The target was a secretion system C-terminal sorting domain-containing protein from Flavobacteriales.

Target sequence: MRNIIFFIFYIFIGITQLSAQTGTRHNPMSLQNEEKVVLISPNPATNQITVNASKVSTKVNSIAIYSIIGNEVLNIRPESNTVVMNVANLKKGKYIVKTFFSNGNSEVTTLIKN

Starting antibody Fv, numbered sequentially along VH and along VL: VH: QVQLQESGPGLVKPSETLSLTCTVSGGSIISEGVEWGWIRQPPGKGLEWIGSIDVGIITEYNPSLKSRVTISVDTSKNQFSLKMNSMTAADTAVYYCARLRNMRGRGSGELLGTALDYWGQGTLVTVSS VL: QSALTQPPSVSGAPGQRVAISCTGSSANIGPDALVHWYQQLPRTAPKLLIYGGSNRPSGVPDRFSGSQSGTSASLVITGLQPEDEADYFCQSFDSSLLARVFGTGTKVTVL

Folding the sequences together gives this model.
């Protein structure tokens, strides 16, 4: 039940933000506040990913990867905001990567594993 | 504009399980950048975070309560719930549901922590025989 | 034992300035652990007053201000009004406990 619903909101929000930016070179304050600060590459992934949160100075406390049904399949406690994670042993599919910051902020990113 | 409303019994017997539900209106429970939580306040005392849920991903609990707390969600009703086992008189409190929002600054890359930006009105739960 | 400590009470006359301290540790107050403040009027739910150390949500009067330095934070109310009589709580994330923690609370009395 819980695992079915999360994707609809992400699509809608992304579309709305893009439409709001169409007319100007200035980034509205609301778009900057909702812009992702964690970038994952490559995505889709095969063997490893780089989780890049170097845009922010707040320390990454942990990074967890969950299957679409909510099982935690990988968890690390990095010492850097640019982090390489080995995903070679993950089965092909869609995953949720949650980045936990030391201040209690978090961010969710979809990972596609080939 | 987002509103939260607690519902559930006001009286629970010792050793029984508390069950509370929070109904969210004016916004979707499956919103990006937010989590949904429970907080309690014993009469005349301070606030204690019980736990919170990032819907469809993970639930986090106060380590002091984790062994007897479960937070769940019903997305079809736009609700989330608290169960707390083995209630005692020390658990008598006003229970609040709240939204936790990841706060961002005006500057690029500024993370401001997670704050409880909307609260329910609270419901008093008394644990008594 | 609370992770964030506040004075039990402070008081002031209308129009005066009061300050509420919130004392913590490097695990719960610092550059990577910003403090939020909540106002709780009598018999009501808490309301977010200050977030991220010094930011006011829409609708909060500018006579409320927050700051933090080292492992301490402060909420200042200038131009004290009778309706400011309430309990005030600081809150942060404690990275050692992996928990959201609230201060002990401060009752503000308007004389």

All structures and binding effects described here were computed, and none was measured.

## Trial 1: CDR-H1 and CDR-H3

Predicted affinity for VH E32→K/R106→T/G113→S was severely compromised. In the starting design, VH E32 formed a salt bridge with target K36, the backbone of VH G113 hydrogen-bonded to target N105, and VH R106 had no regular partner. The variant could not be placed reliably on the target. Lysine probably turned the attraction to K36 into repulsion, and serine may have crowded the loop, but these effects could not be separated.

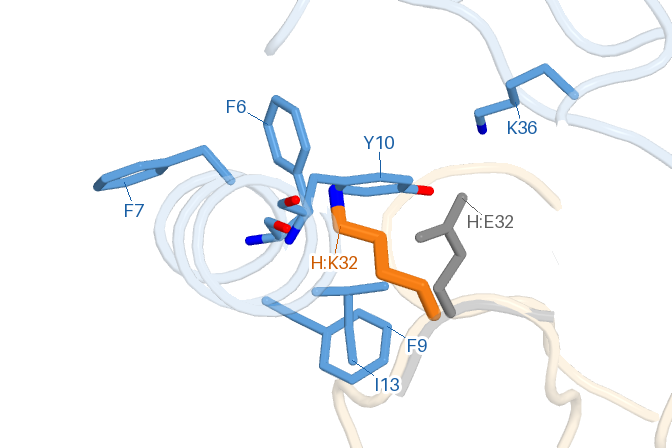
VH E32→K is overlaid on the earlier pose near target F7 and K36, with the old side chain gray, the new one orange and target residues blue. In every panel, a dashed line is a polar contact in that particular model; a bond that most other predictions lack is treated as absent in the text.

## Trial 2: CDR-H3

Set against VH R104→H/S108→L, the starting design was predicted to be much the better binder. VH R104 had rested against target N33, hydrogen-bonded to the backbone of target E35 and paired with target E107, whereas VH S108 only grazed target K55. No dependable complex emerged. Histidine, shorter and mostly neutral, probably could not reproduce arginine's interactions, though the added leucine may also have mattered.

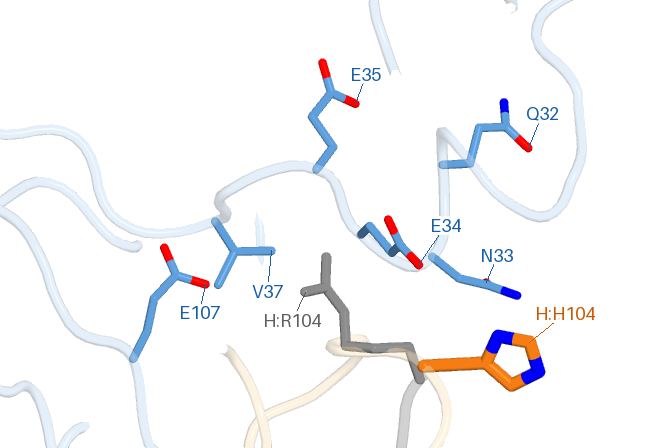
VH R104→H is overlaid on the earlier pose beside target N33, E35 and E107.

## Trial 3: CDR-H3 and CDR-L3

The computed binding call for VH R104→G/VH G109→N/VL F93→Y was a large loss. Glycine removed the side chain of VH R104 altogether. Asparagine added bulk where VH G109 had skimmed target K55, V56 and S57, and tyrosine added a hydroxyl to the ring lying on target N103 and G104. Any of these could have disturbed the fit, and the variant's position was too uncertain to tell which.

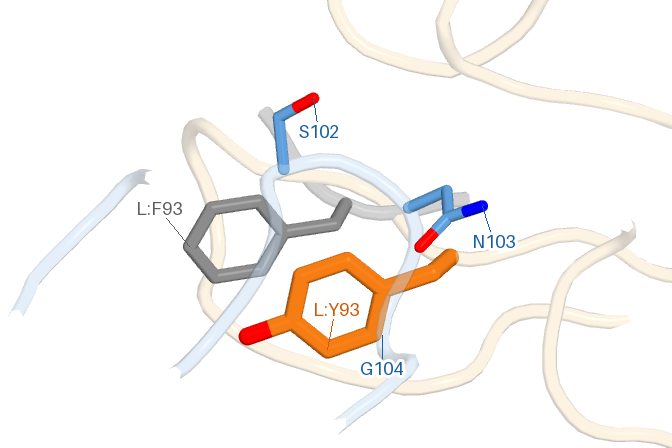
VL F93→Y is shown with target S102, N103 and G104.

## Trial 4: CDR-H1 and CDR-H3

Modelled affinity for VH S31→D/L112→N was reduced. VH S31 had made no lasting contact, and VH L112 had only brushed target N103 and N105. With no trustworthy structure for the variant, these sparse contacts did not explain the decline.

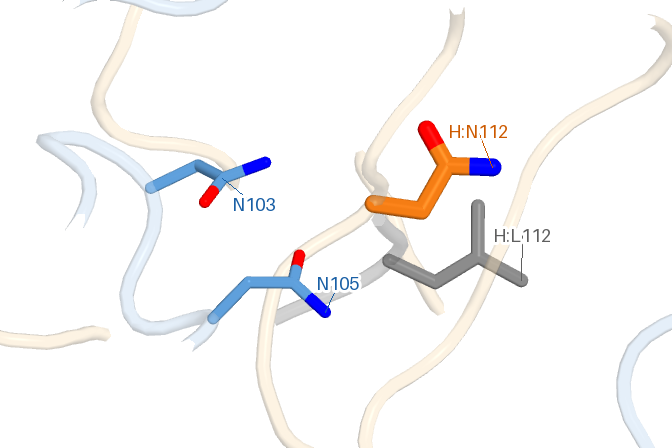
VH L112→N is shown with target N103 and N105.

## Trial 5: CDR-H3 and CDR-L1

The changes VH N102→R/VL D32→T left the starting design far ahead in predicted binding. VH N102 had hydrogen-bonded to target N105 and the backbone of target S106. VL D32 had leaned on target T58 and shared a backbone-to-backbone hydrogen bond with target N103. The variant found no convincing placement. Because hydrogen bonds demand precise spacing, a long arginine may have been a poor substitute for the compact asparagine, while branched threonine may have altered the VL loop.

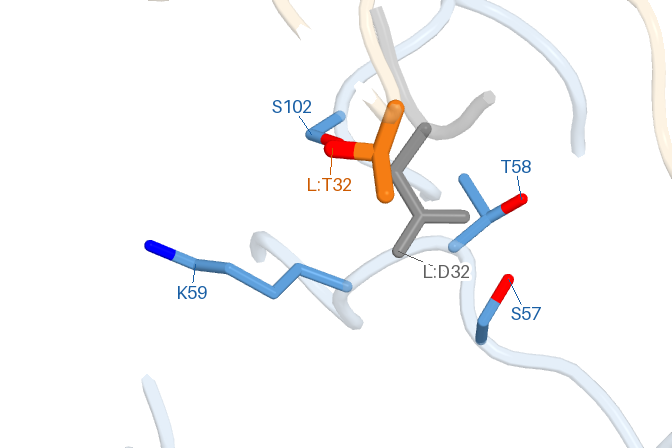
VL D32→T is shown with target T58, K59 and S102.

## Trial 6: CDR-H1 and CDR-H3

For VH E32→R/L111→E, the prediction was a large loss of binding. VH L111 had nestled among target V37, V56, T58, F101 and N105, with its backbone hydrogen-bonded to target N103. The new contacts could not be established, but both changes had plausible costs. Glutamate would carry a charge into a largely nonpolar patch, and arginine would face the like charge of target K36.

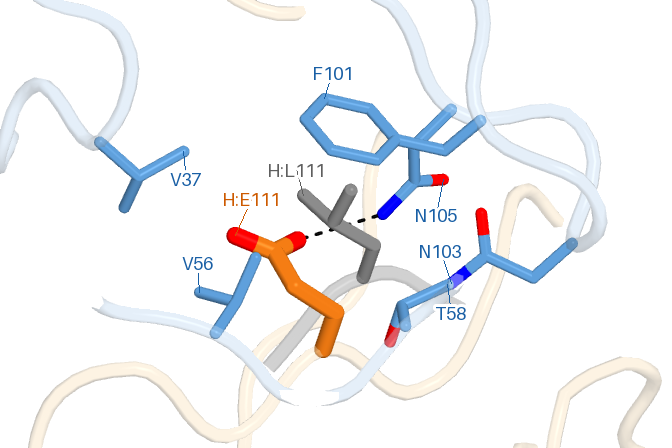
VH L111→E is shown among target V37, V56, T58 and F101.

## Trial 7: CDR-H1 and CDR-H3

Expected affinity for VH S31→H/G113→A fell sharply. Of the original residues, only VH G113 had a consistent contact, its backbone hydrogen bond to target N105, and the variant gave no reliable pose. Glycine permits tight approaches and backbone angles that other residues resist. A need for either would fit both this alanine and the earlier serine, although neither was tested alone.

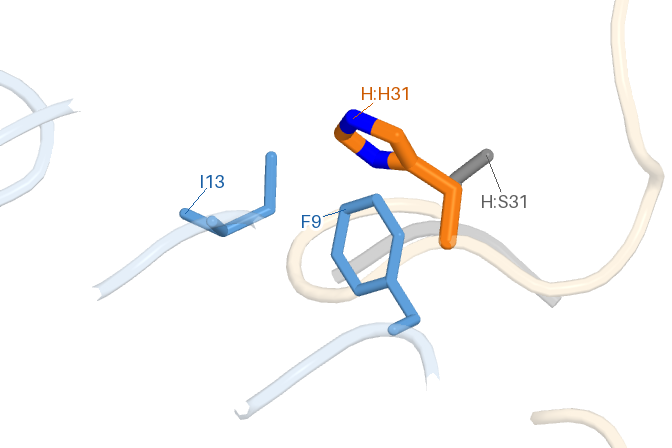
VH S31→H is overlaid on the earlier pose near target F9 and I13.

## Trial 8: CDR-H3 and CDR-L3

Compared with VH L111→R/VH T114→H/VL S95→L, the starting design remained by far the stronger predicted binder. VH T114 had hydrogen-bonded to the backbone of target G104, and VL S95 had lightly touched target S102. How the variant would sit was unresolved. Both charges had now fared badly in place of VH L111, suggesting that the patch around target F101 preferred a hydrophobic partner, though each came with other changes.

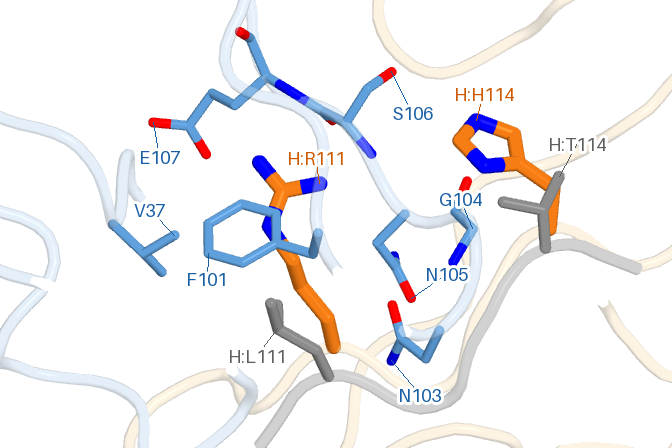
VH L111→R/T114→H is overlaid on the earlier pose near target V37, F101, G104 and N105.

## Trial 9: CDR-H1, CDR-L1 and CDR-L3

The computed call for VH S31→L/VL A33→G/VL L98→N was a large gain in binding. Where serine had lacked a steady partner, VH L31 now packed against target M29, S30 and L31. The VL changes gave up only marginal contacts, with target N103 for VL A33 and with target N61 and R77 for VL L98. As the pose shifted, VL D32 gained a hydrogen bond to target S102, and VH R104 lost its salt bridge to target E107.

The new hydrophobic packing was the likeliest cause, consistent with the poorer results when aspartate or histidine occupied VH 31, but it was not isolated. All three changes were carried forward into the best design so far.

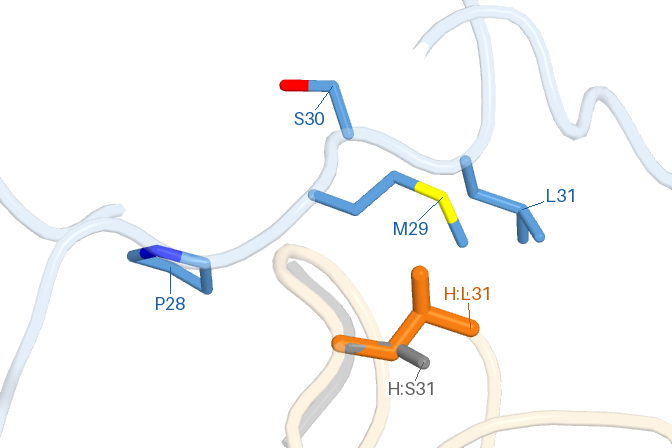
VH S31→L is shown with target M29, S30 and L31, with the old binder overlaid on the new pose.

## Trial 10: CDR-H1, CDR-H3 and CDR-L1

Predicted affinity for VH V34→Y/VH M103→R/VL P31→A was far below that of the best design so far. VH Y34 lacked valine's faint contact with target L31, VH R103 preserved the backbone hydrogen bond to target N105, and VL A31 gained one to target S102. The binder shifted and picked up other contacts, including the salt bridge from VH R104 to target E107. However, VH L31 left target L31, and VL D32 left target T58. The bulky tyrosine may have displaced CDR-H1 packing that the added bonds could not replace.

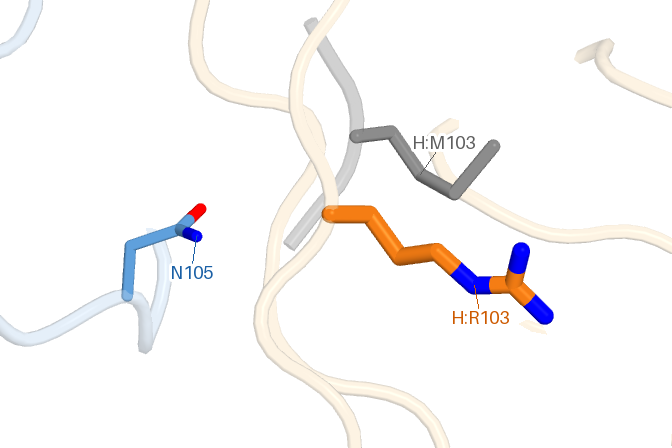
VH M103→R is shown with target N105.

## Trial 11: CDR-H2, CDR-H3 and CDR-L2

With VH G56→S/VH R99→Y/VL S58→R, the best design so far was roughly matched in predicted binding. VH S56 gained contact with target I96, VH Y99 lost arginine's glancing contact with target L31, and VL 58 stayed uninvolved. In the adjusted pose, VH E35 bonded to target S106, VH E60 met target F100, and VH R104 paired with target E107. Meanwhile, VH I57 parted from target I96 and V108, and VH L31 from target L31. Gains and losses apparently balanced, and the changes were not kept.

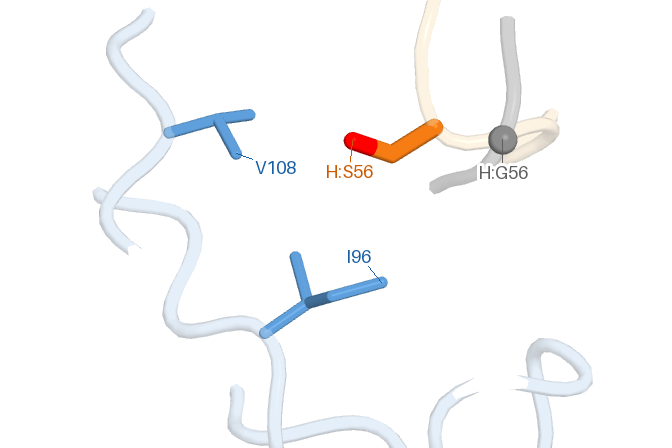
VH G56→S is shown with target I96 and V108, with the old binder overlaid on the new pose.

## Trial 12: CDR-H1 and CDR-H3

The binding prediction for VH I30→L/N102→F/L111→I was a heavy loss. VH I30 had lain against target P28, and VH L111 against target V56, F101 and N105. No credible arrangement was found for the variant. Phenylalanine lacks the amide that suited VH N102 to target N105 and S106, making it a likely cause. Still, leucine and isoleucine branch differently, so those exchanges could also have spoiled the packing.

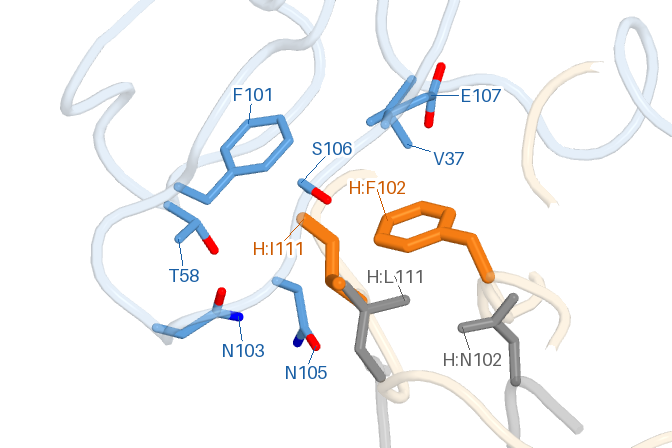
VH N102→F/L111→I is shown with target T58, F101, N105 and S106.

## Trial 13: CDR-H2 and CDR-H3

Computed affinity for VH I58→V/R101→K/G113→R was greatly weakened. The binder adopted a different pose, in which VH V58 still contacted target Y66 and K98, but VH K101 lost arginine's packing against target L31 and Q32. VH R113 merely brushed target N103 and N105, without glycine's backbone hydrogen bond. This again suggested that VH 113 had little room for a side chain, although the loss at VH 101 may have contributed.

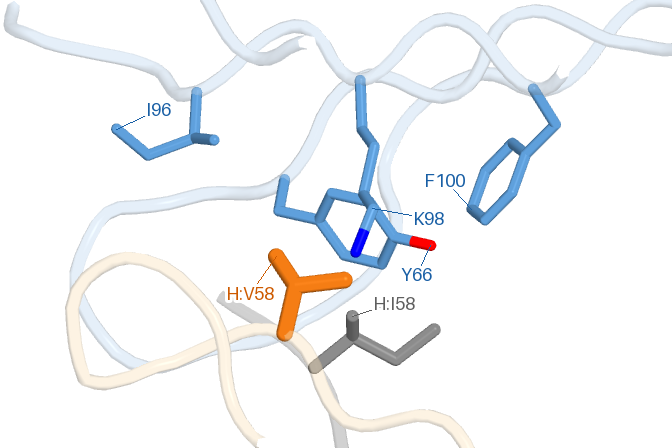
VH I58→V is shown with target Y66, I96, K98 and F100.

## Trial 14: CDR-H1 and CDR-H3

With VH I29→V/M103→R, the best design so far was outperformed in predicted binding. Neither position changed its own contacts: VH 29 had no stable partner, and VH 103 kept its backbone hydrogen bond to target N105. The pose moved, however. VH E32 settled against target V108, VH E35 hydrogen-bonded to target S106, and VH I57 traded target V108 for I68.

The benefit therefore seemed indirect, perhaps arising from loop positioning. The same arginine had accompanied a large predicted loss in trial 10 and could not be credited alone. Both changes were carried forward.

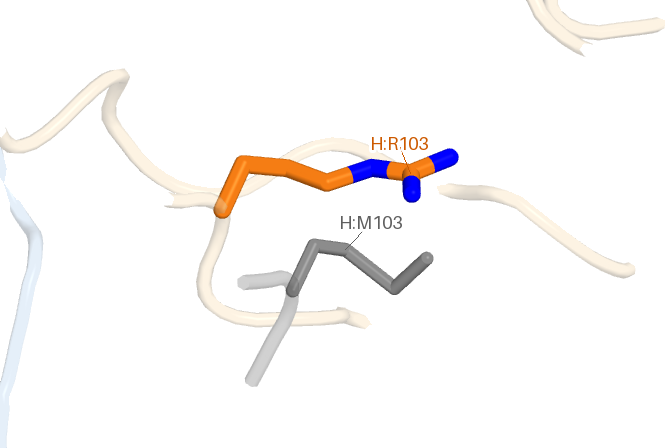
VH M103→R is shown with no target residue close enough to be drawn.

## Trial 15: CDR-H2 and CDR-H3

The modelled call for VH D54→L/R103→T/L112→I was a large loss of binding. VH D54 had formed a salt bridge with target K98, whereas leucine only packed against K98 and target V108. VH T103 lost the backbone bond to target N105, and VH 112 remained peripheral. In the shifted pose, VH E60 paired with K98, but CDR-H1 lost packing against target L31 and V108. The replacement salt bridge apparently could not offset these losses.

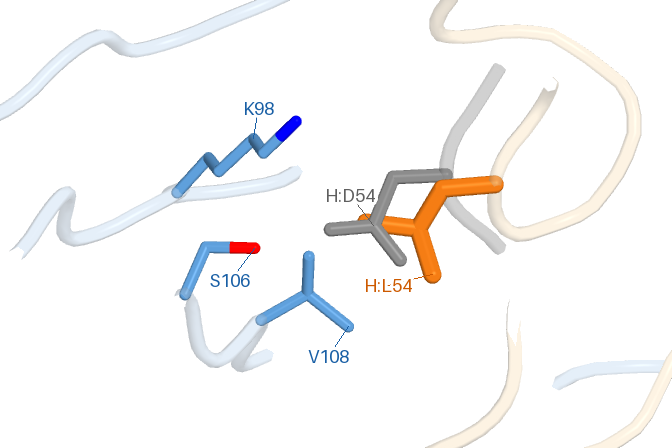
VH D54→L is shown with target K98, S106 and V108.

## Trial 16: CDR-H2 and CDR-H3

Against VH I57→V/S108→G, the best design so far was expected to bind far more strongly. VH I57 had reached target I68, G70 and I96, while the shorter valine lay against target Y66, I96, K98 and V108. VH 108 exchanged a slight touch on target K55 for one on target V37. VL D32 gained a hydrogen bond to the backbone of target K59, but VH E32, I58 and E60 lost packing against target V108, I96 and F100, respectively. Valine may have unsettled its neighbours, and glycine may have loosened CDR-H3.

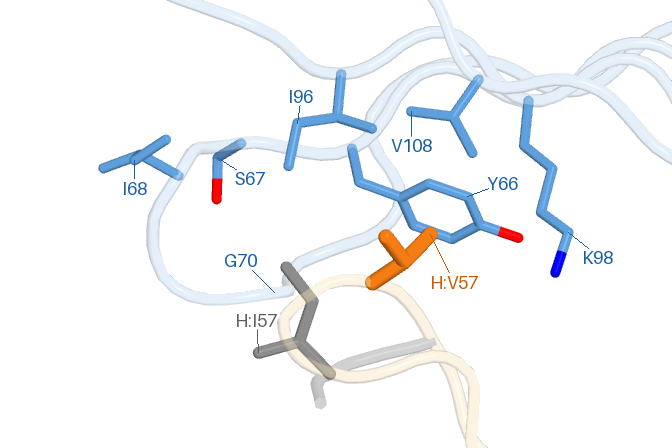
VH I57→V is shown with target Y66, I68, G70, I96 and V108.

## Trial 17: CDR-H2 and CDR-H3

Predicted affinity for VH I57→V/L116→F was compromised. Valine made the same contacts as in trial 16, and neither residue at VH 116 engaged the target steadily. VH T114 gained contact with target N105 and VL D32 with target K59, but VH L31 and V34 left target L31, and VH E32 again left target V108. Two declines sharing valine suggested that isoleucine's reach toward target I68 mattered, with the accompanying changes perhaps setting the size of the loss. The design from trial 14 was retained.

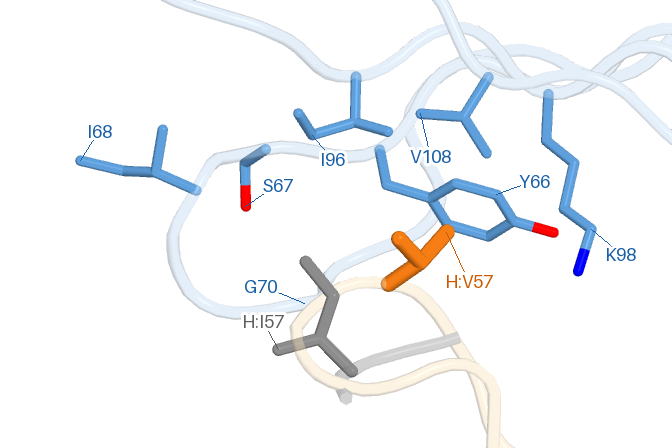
VH I57→V is shown beside target Y66, I68, I96 and K98.

## What the target wants from a binder

The best design overall came from trial 14 and carried VH I29→V/S31→L/M103→R and VL A33→G/L98→N. It was predicted to bind far better than the start, with a confidently modelled interface.

Final sequence: VH: QVQLQESGPGLVKPSETLSLTCTVSGGSVILEGVEWGWIRQPPGKGLEWIGSIDVGIITEYNPSLKSRVTISVDTSKNQFSLKMNSMTAADTAVYYCARLRNRRGRGSGELLGTALDYWGQGTLVTVSS VL: QSALTQPPSVSGAPGQRVAISCTGSSANIGPDGLVHWYQQLPRTAPKLLIYGGSNRPSGVPDRFSGSQSGTSASLVITGLQPEDEADYFCQSFDSSLNARVFGTGTKVTVL

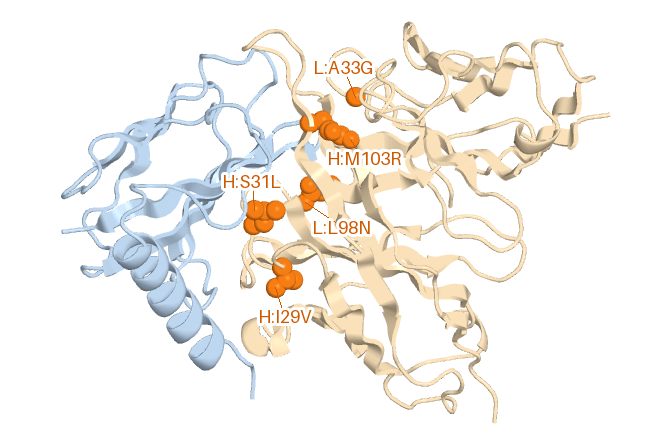
The final complex is shown with the target pale blue, the binder pale orange and the side chains that differ from the start as orange spheres.

The predictions favored aliphatic side chains on the target's nonpolar patches: leucine at VH 31 for target M29 and L31, isoleucines at VH 57 and 58 for target Y66, I68 and I96, and leucine at VH 111 for target V56 and F101. They also favored acids opposite its lysines, with VH E32 facing target K36, and VH E35 and D54 facing target K98.

Along target S102 to S106, the preferred design relied on a close polar fit. Hydrogen bonds came from VH N102, VL D32, VL R100 and the backbones of VH R103, L111 and G113, with the ring of VL F93 packed alongside.

Because changes were always tested in groups, the cautions remained inferences. The predictions argued against a positive charge at VH 32, either charge at VH 111, loss of the acid at VH 54, shorter side chains at VH 57 or 104, bulk at VH 102, and replacement of the glycine at VH 113.